A proline in a loop of the target, a CASTOR ACT domain-containing protein, offers a small nonpolar patch in a site rich in arginines and other charged residues. A 90-residue minibinder meets this site with four strands and nearby loops.

Target sequence: MDNIDLTDVIQSSRVIVRSGRYAYLKTQTETVSTRHFLIARDKDEITIVTEEENIPQTSFEKEVGWFNLIEVRVSQPFVAKGFISRITQAISERDLNVLVVSTFSKDYFLVREECIDTAITALRELGFPLSIEKSRKA

Starting binder sequence: GLKFLQEITAGTLGSLDEIKKAVLESLKEANISEIDDPEKILEQLEAKFRDGEEVILPVKMGKIKLNVIVYPDEDEGGYIVQIDIFRILN

Here is the predicted structure of the unmutated complex.
Amino acid sequence: MDNIDLTDVIQSSRVIVRSGRYAYLKTQTETVSTRHFLIARDKDEITIVTEEENIPQTSFEKEVGWFNLIEVRVSQPFVAKGFISRITQAISERDLNVLVVSTFSKDYFLVREECIDTAITALRELGFPLSIEKSRKA
Amino acid sequence: GLKFLQEITAGTLGSLDEIKKAVLESLKEANISEIDDPEKILEQLEAKFRDGEEVILPVKMGKIKLNVIVYPDEDEGGYIVQIDIFRILN
């Protein structure tokens, strides 16, 4: 269990740079929208991460954008020690900030949209099979 | 480390035979002397291919690394072939 080779995990984990751009929203009001990427409640606030077209028209306290979403389809979820650390280190070594969201089967990374090309280079040079999603709209 | 050299893509492809042709043509376009047996790459690809699923085939040849990636086109159906080419650095 503890002898997982990160090189093998990286080589078998496809990275997809998703199209569109995302914002972080701070609010105190719950939403039931099924179109948001992330809705997280802690003791202080509700955080919504969502694509530009899904930003609610109702008021919220704060909006921070724009980010691009990097989806990592990790081949061995929950057991690949150091996987997230290796990715975030590669991005931060290029003097970029990165935000992390993990789901049941995937790790996601958000970077400022103006930094996406640099992040792509970093991930490719780690050995990730990486594809860039085409824009969904003409 | 790795140095990214080139990405070659082909799509949209509807069958394994079309996928194999596209991979072969892409390897030819890359014109990499280290690739001496492209048929072996095609054999490995065929062995891994499952309908509706992505295939990731990393290949090392001397100082060259390839990622051969075949994945479904979520919008148009069929498959996309992508070959990423790297030089291995000392």

All structures and binding effects described here are predicted by computer, and none is measured in a laboratory. Each mutant is made from and compared with the current lead, initially the starting binder.

What happens with Glu7Asp in the binder's first strand and Asp73Tyr in its third?

Prediction: The pair is strongly deleterious. Binder Glu7 and Asp73 form salt bridges with target Arg124 and Lys134, and the mutations shorten one acid and remove the other. The mutant cannot be placed reliably on the target, so its contacts are unknown and neither mutation can be singled out.

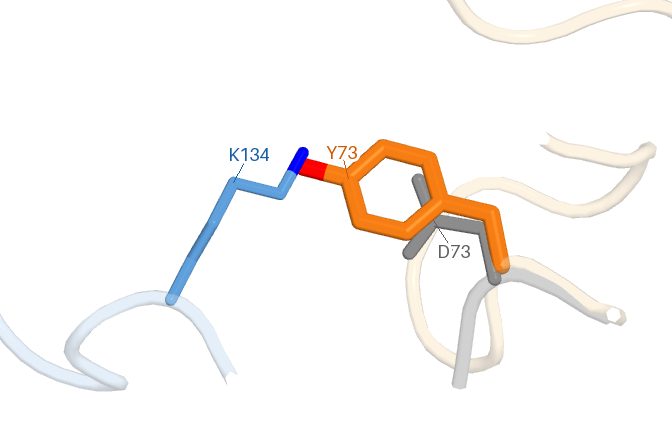
Asp73Tyr is overlaid on the earlier pose near target Lys134, with the old side chain gray, the new one orange and the target blue. Each close-up shows one of several predicted models, with close polar atoms joined by dashes; some don't hold up in repeat predictions, and the text doesn't count them.

How does the binder respond to Lys3Ala and Phe4Trp in the first strand, with Asp84Thr in the fourth?

Prediction: The modelled interaction gets much weaker. Binder Phe4 originally rests against target Arg124, while the other two residues only graze the target. Tryptophan may be too bulky here, but with three mutations and no dependable bound structure, that is conjecture.

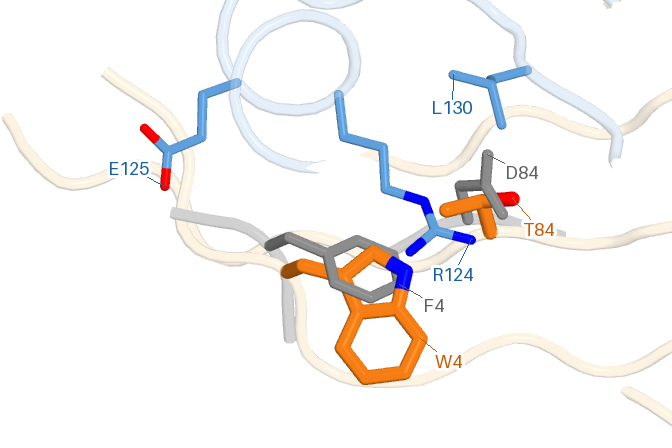
Phe4Trp and Asp84Thr are shown with target Arg124, Glu125 and Leu130.

What about Lys3Phe together with Pro58Ile in the second strand?

Prediction: This mutant is inferior by the score. Position 3 stays at the fringe of target Glu125, and isoleucine makes less contact with target Gln11 than proline does. Binder Lys65 also leaves that glutamine, and binder Asp73 loses its salt bridge, suggesting a shift beyond the mutated positions.

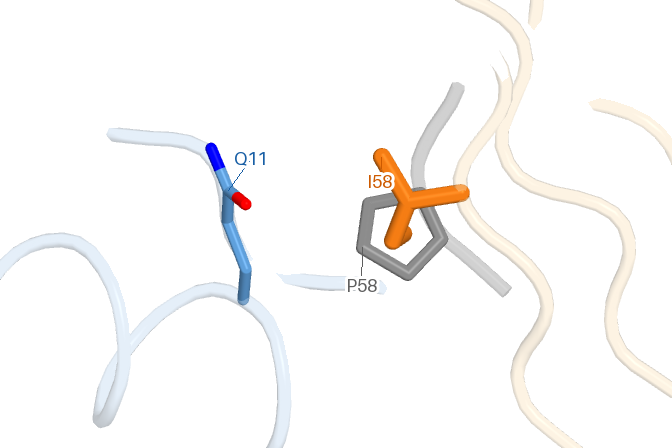
Pro58Ile is shown beside target Gln11.

What do two serines, Glu7Ser and Pro58Ser, do?

Prediction: Together they are neutral. Binder Ser7 gives up the salt bridge to target Arg124, while Ser58 keeps the contact with target Gln11. Binder Phe4 gains packing against target Glu125, and binder Ile56 loses target Ser12. The bridge from position 7 appears dispensable, at least in this combination.

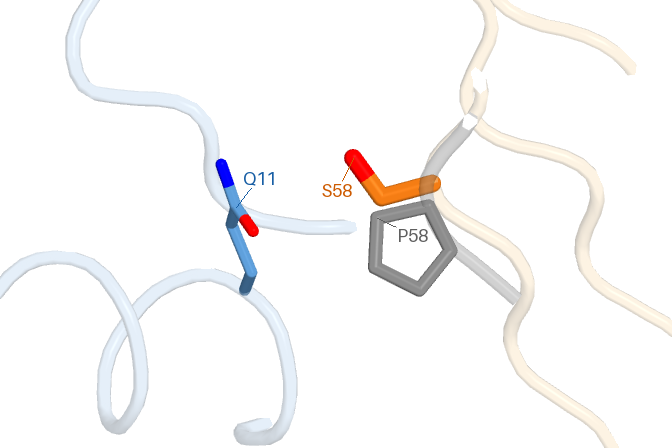
Pro58Ser is shown beside target Gln11.

Does Met61Glu in the second strand alter binding?

Prediction: The modelled interaction is essentially unchanged. Neither side chain makes lasting contact with the target, so the new charge has no partner there. Binder Pro58 slips away from target Gln11 at no evident cost.

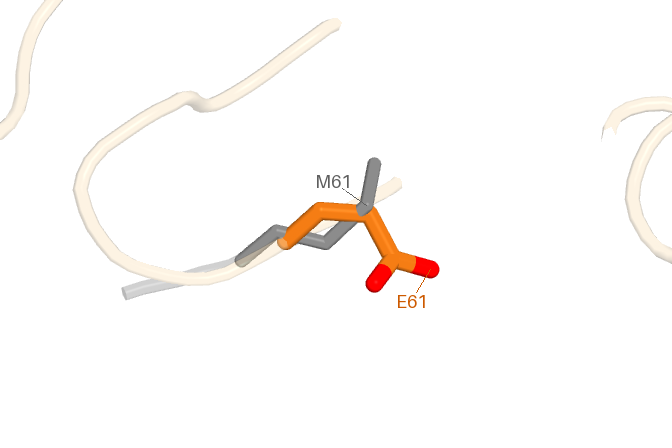
Met61Glu is shown with no target residue close enough to draw.

What is the effect of Asp75Gln, in the loop after the third strand?

Prediction: The effect is positive, and this mutant becomes the current lead. The aspartate has no regular target partner, whereas glutamine hydrogen-bonds to the backbone of target Lys134. Its longer reach and its amide, which can donate a hydrogen bond, plausibly explain the gain. This comes despite the loss of binder Asp73's salt bridge to the same lysine.

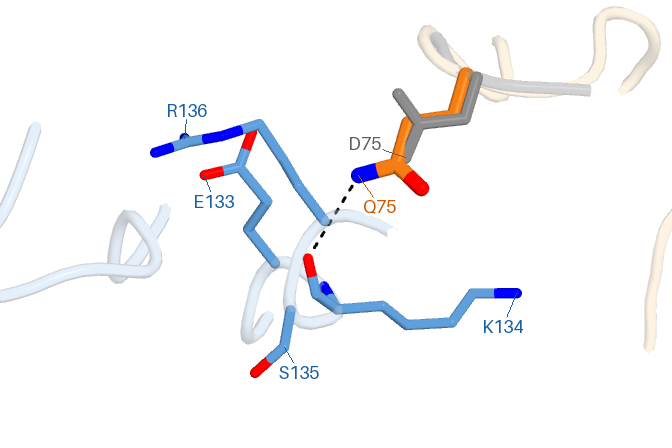
Asp75Gln is shown with target Glu133, Lys134, Ser135 and Arg136.

How do Leu2Gly and Glu7Phe in the first strand fare alongside the loop mutation Glu74Asn?

Prediction: They are expected to impair binding severely. They remove a leucine that lies against target Glu125 and two acids that pair with target Arg124 and Arg18. No trustworthy bound arrangement emerges, and the share of each loss is unknown.

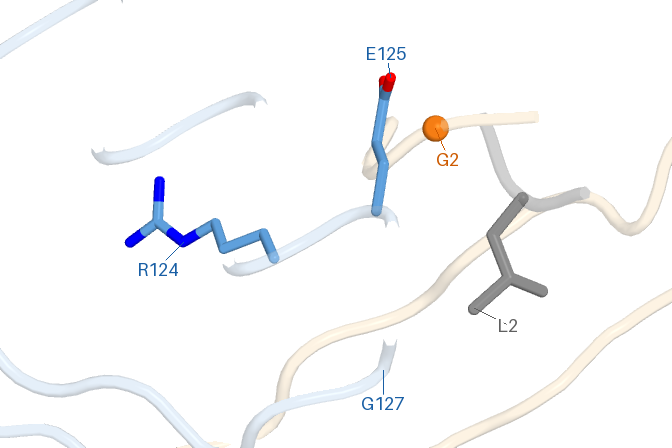
Leu2Gly is overlaid on the earlier pose near target Arg124, Glu125 and Gly127.

What if Pro58Tyr puts an aromatic ring on the second strand?

Prediction: The mutation is neutral and is not kept. Tyrosine covers target Ser12 as well as Gln11, and binder Lys65 gains a hydrogen bond to that glutamine. However, hydrogen bonds disappear between the binder's Phe4 backbone and target Glu125, and between binder Asn67 and the target's Gly127 backbone. The gains and losses may cancel.

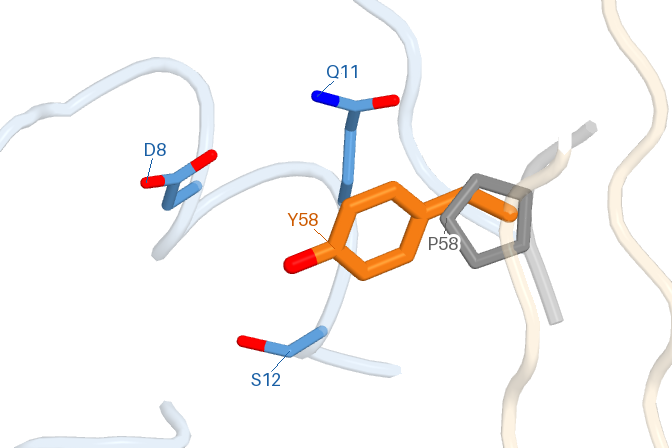
Pro58Tyr is shown with target Asp8, Gln11 and Ser12.

What follows from Lys65Met and Asp84Leu, in the third and fourth strands?

Prediction: The effect is strongly negative. In the current lead, Lys65 lies against target Gln11, and Asp84 brushes target Arg124 and Leu130. Replacing both charges with nonpolar groups may suit these partly polar surroundings poorly, but the mutant's placement is too uncertain to tell.

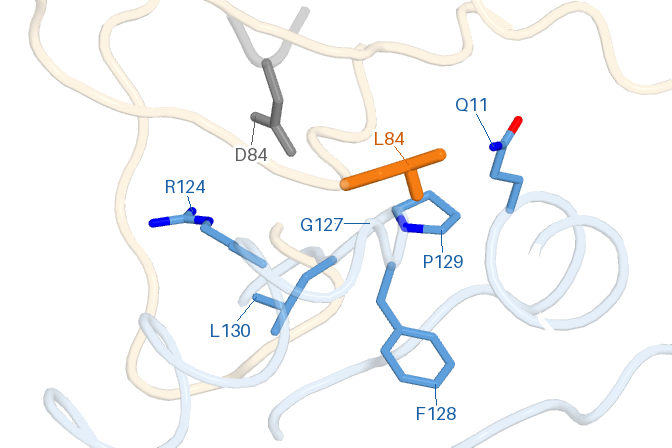
Asp84Leu is overlaid on the earlier pose near target Arg124, Pro129 and Leu130.

How does Glu54Trp, in the loop before the second strand, affect the interface?

Prediction: The modelled interaction becomes far weaker. Binder Glu54 forms salt bridges with target Arg14 and Arg73. Tryptophan lies against target Arg14, Ile16 and Ser131 but cannot balance the arginines' charge. Binder Tyr71 also loses target Arg14, and binder Ile56 loses target Ser12. New contacts, including a restored salt bridge from binder Asp73, do not compensate, suggesting that charge matters more than bulk here.

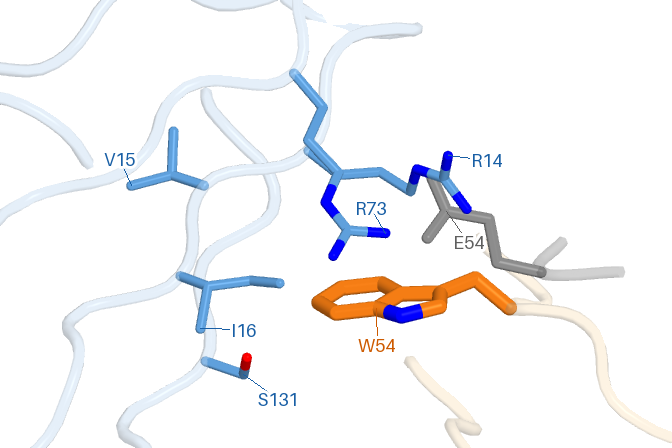
Glu54Trp is shown with target Arg14, Ile16, Arg73 and Ser131.

What comes of pairing Ile69Met in the third strand with Gln82Asp in the fourth?

Prediction: The pair is beneficial and passes into the current lead. Flexible methionine keeps isoleucine's contact with target Pro129 and also reaches target Leu130, while the shorter Asp82 loses glutamine's hydrogen bond to that leucine's backbone. Binder Asn67 now leans on target Pro129 and binder Asp84 forms a salt bridge with target Arg124, although binder Pro58 leaves target Gln11. Neither mutation can be credited alone.

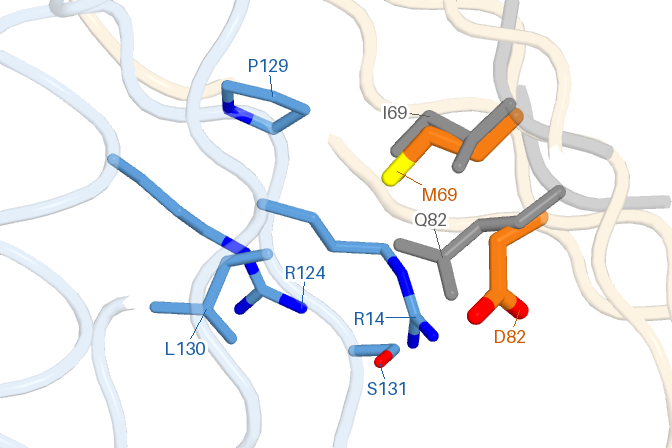
Ile69Met and Gln82Asp are shown with target Arg124, Pro129, Leu130 and Ser131.

Does Gly11Glu, in the loop after the first strand, make a difference?

Prediction: The mutant is about level by the score, so glycine stays. Glutamate adds packing and a salt bridge with target Lys134, where glycine has no persistent contact. A charge pair between loops may barely repay the cost of shedding water and losing mobility.

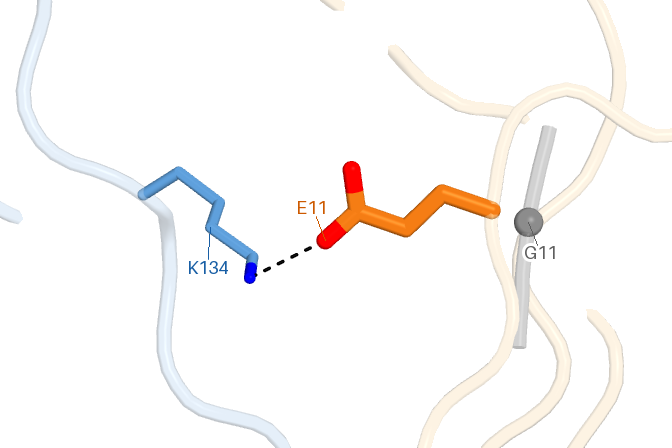
Gly11Glu is shown beside target Lys134.

What do Lys3Ser and Phe4Glu do in the first strand?

Prediction: They are expected to impair binding greatly. Binder Ser3 loses a marginal contact with target Glu125. Binder Glu4 forms a salt bridge with target Arg124, replacing phenylalanine's packing on that arginine and its backbone hydrogen bond to target Glu125. A ring probably serves better here than another acid, although Lys3Ser may contribute.

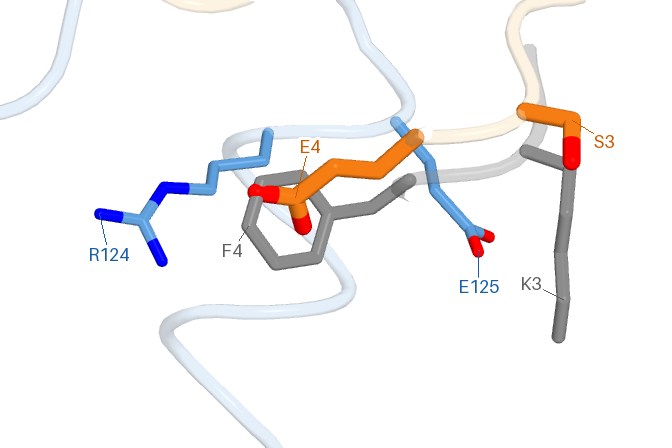
Phe4Glu and Lys3Ser are shown with target Arg124 and Glu125.

How does a mutant with Leu5Ile in the first strand, Glu76Asp in a loop and the reversion Asp82Gln compare?

Prediction: It is superior by the score and becomes the current lead. Binder Gln82 regains its hydrogen bond to the backbone of target Leu130 and touches target Ser131. Binder Asp76 forms a salt bridge with target Lys137, which glutamate does not, while position 5 remains without a regular target partner. Either new polar contact could help, but their effects are not separated.

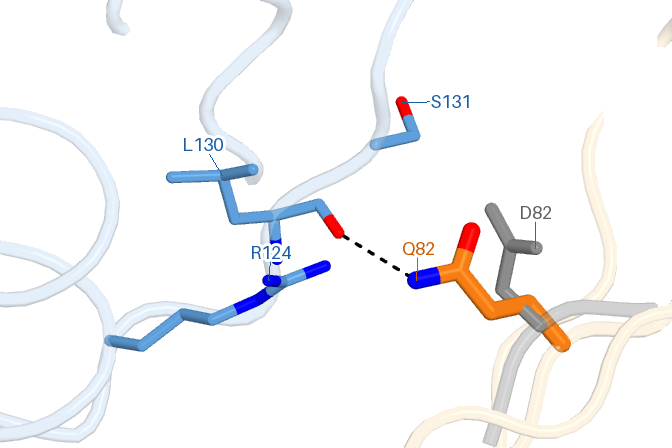
Asp82Gln is shown with target Arg124, Leu130 and Ser131.

What does Ile56Leu change in the second strand?

Prediction: The modelled interaction gets stronger, and leucine joins the current lead. Both isomers sit against target Ser12, Arg14 and Pro129, so the contacts do not explain the gain. Branching farther from the backbone may simply fit this surface better.

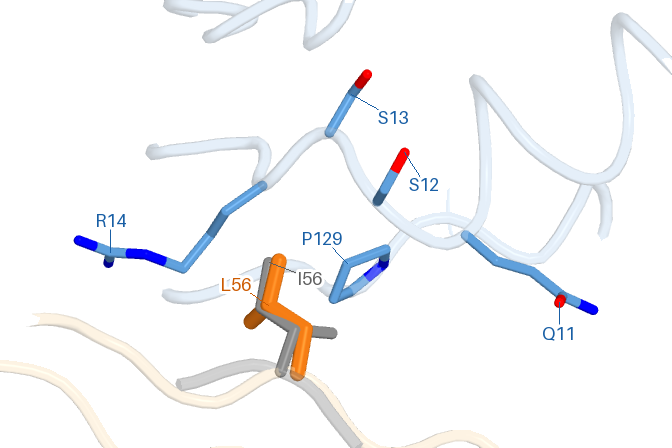
Ile56Leu is shown with target Ser12, Arg14 and Pro129.

What happens when Leu2Asn and Phe86Gln put amides on the first and fourth strands?

Prediction: The effect is negative. Binder Asn2 keeps little of leucine's contact with target Glu125. Binder Gln86 trades ring packing against target Arg124 for a hydrogen bond to its backbone, and binder Phe4 loses its own backbone hydrogen bond. Binder Lys65 and Asn67 gain contacts, but apparently too little to offset these losses.

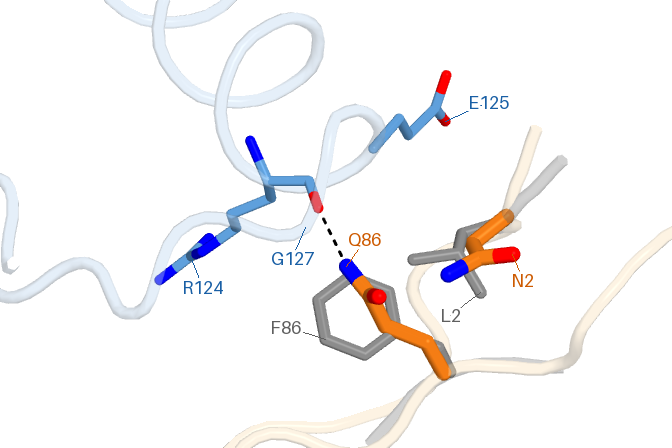
Phe86Gln and Leu2Asn are shown with target Arg124, Glu125 and Gly127.

How does Lys3Phe combine with the loop mutations Glu54Lys and Glu74Ala?

Prediction: The combination is highly deleterious, with no reliable bound structure. Binder Lys3 has little contact to lose, but Glu54Lys would put a positive charge by target Arg14 and Arg73, and Glu74Ala removes the partner of target Arg18. Charge mismatch is a likely cause, though no mutation is isolated.

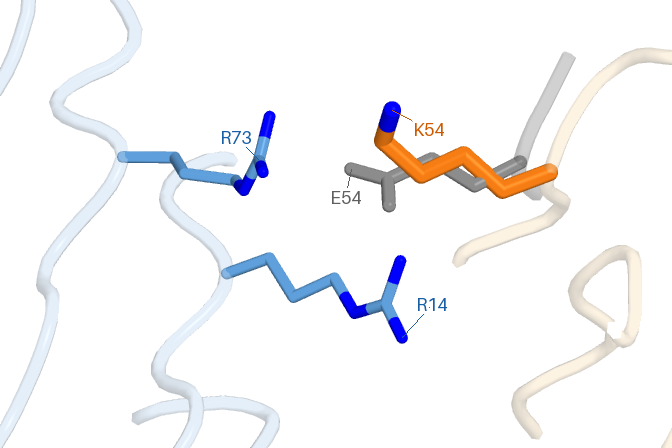
Glu54Lys is shown with target Arg14 and Arg73.

Which design is best overall?

Prediction: The binder carrying Leu5Ile, Ile56Leu, Ile69Met, Asp75Gln and Glu76Asp is far superior to the start by the score, and its interface is modelled with confidence.

Final binder sequence: GLKFIQEITAGTLGSLDEIKKAVLESLKEANISEIDDPEKILEQLEAKFRDGEEVLLPVKMGKIKLNVMVYPDEQDGGYIVQIDIFRILN

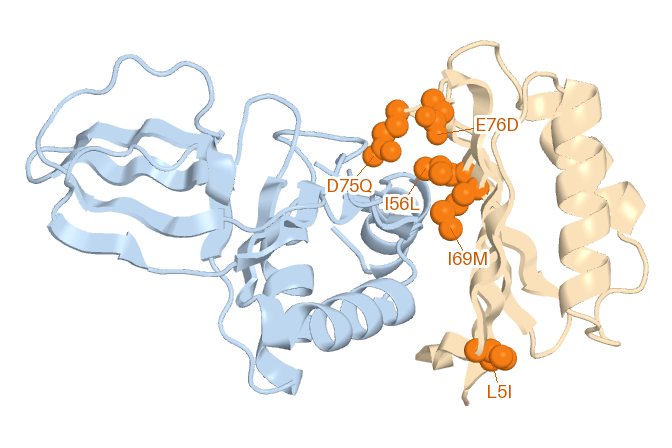
The final complex shows the target in pale blue and the binder in pale orange, with side chains that differ from the start as orange spheres.

What does this target want from a binder?

The predictions favor a nonpolar center surrounded by acids and hydrogen-bonding groups. Binder Leu56 and Met69 cover target Pro129, with binder Tyr71 against target Arg14 and Ser131. Binder Leu2, Phe4 and Phe86 lie against the helix bearing target Arg124 and Glu125. The best-supported acid is binder Glu54, facing target Arg14 and Arg73, while binder Glu74 pairs with target Arg18, and binder Glu7 and Asp84 with target Arg124. The amides of binder Asn67, Gln75 and Gln82 engage the target backbone at Gly127, Lys134 and Leu130, respectively.

The predictions disfavor replacing binder Glu54 and, on evidence from combined mutations only, making positions 2, 4 and 86 polar or removing the acids at 74 and 84. An extra salt bridge or a larger side chain does not by itself ensure stronger predicted binding.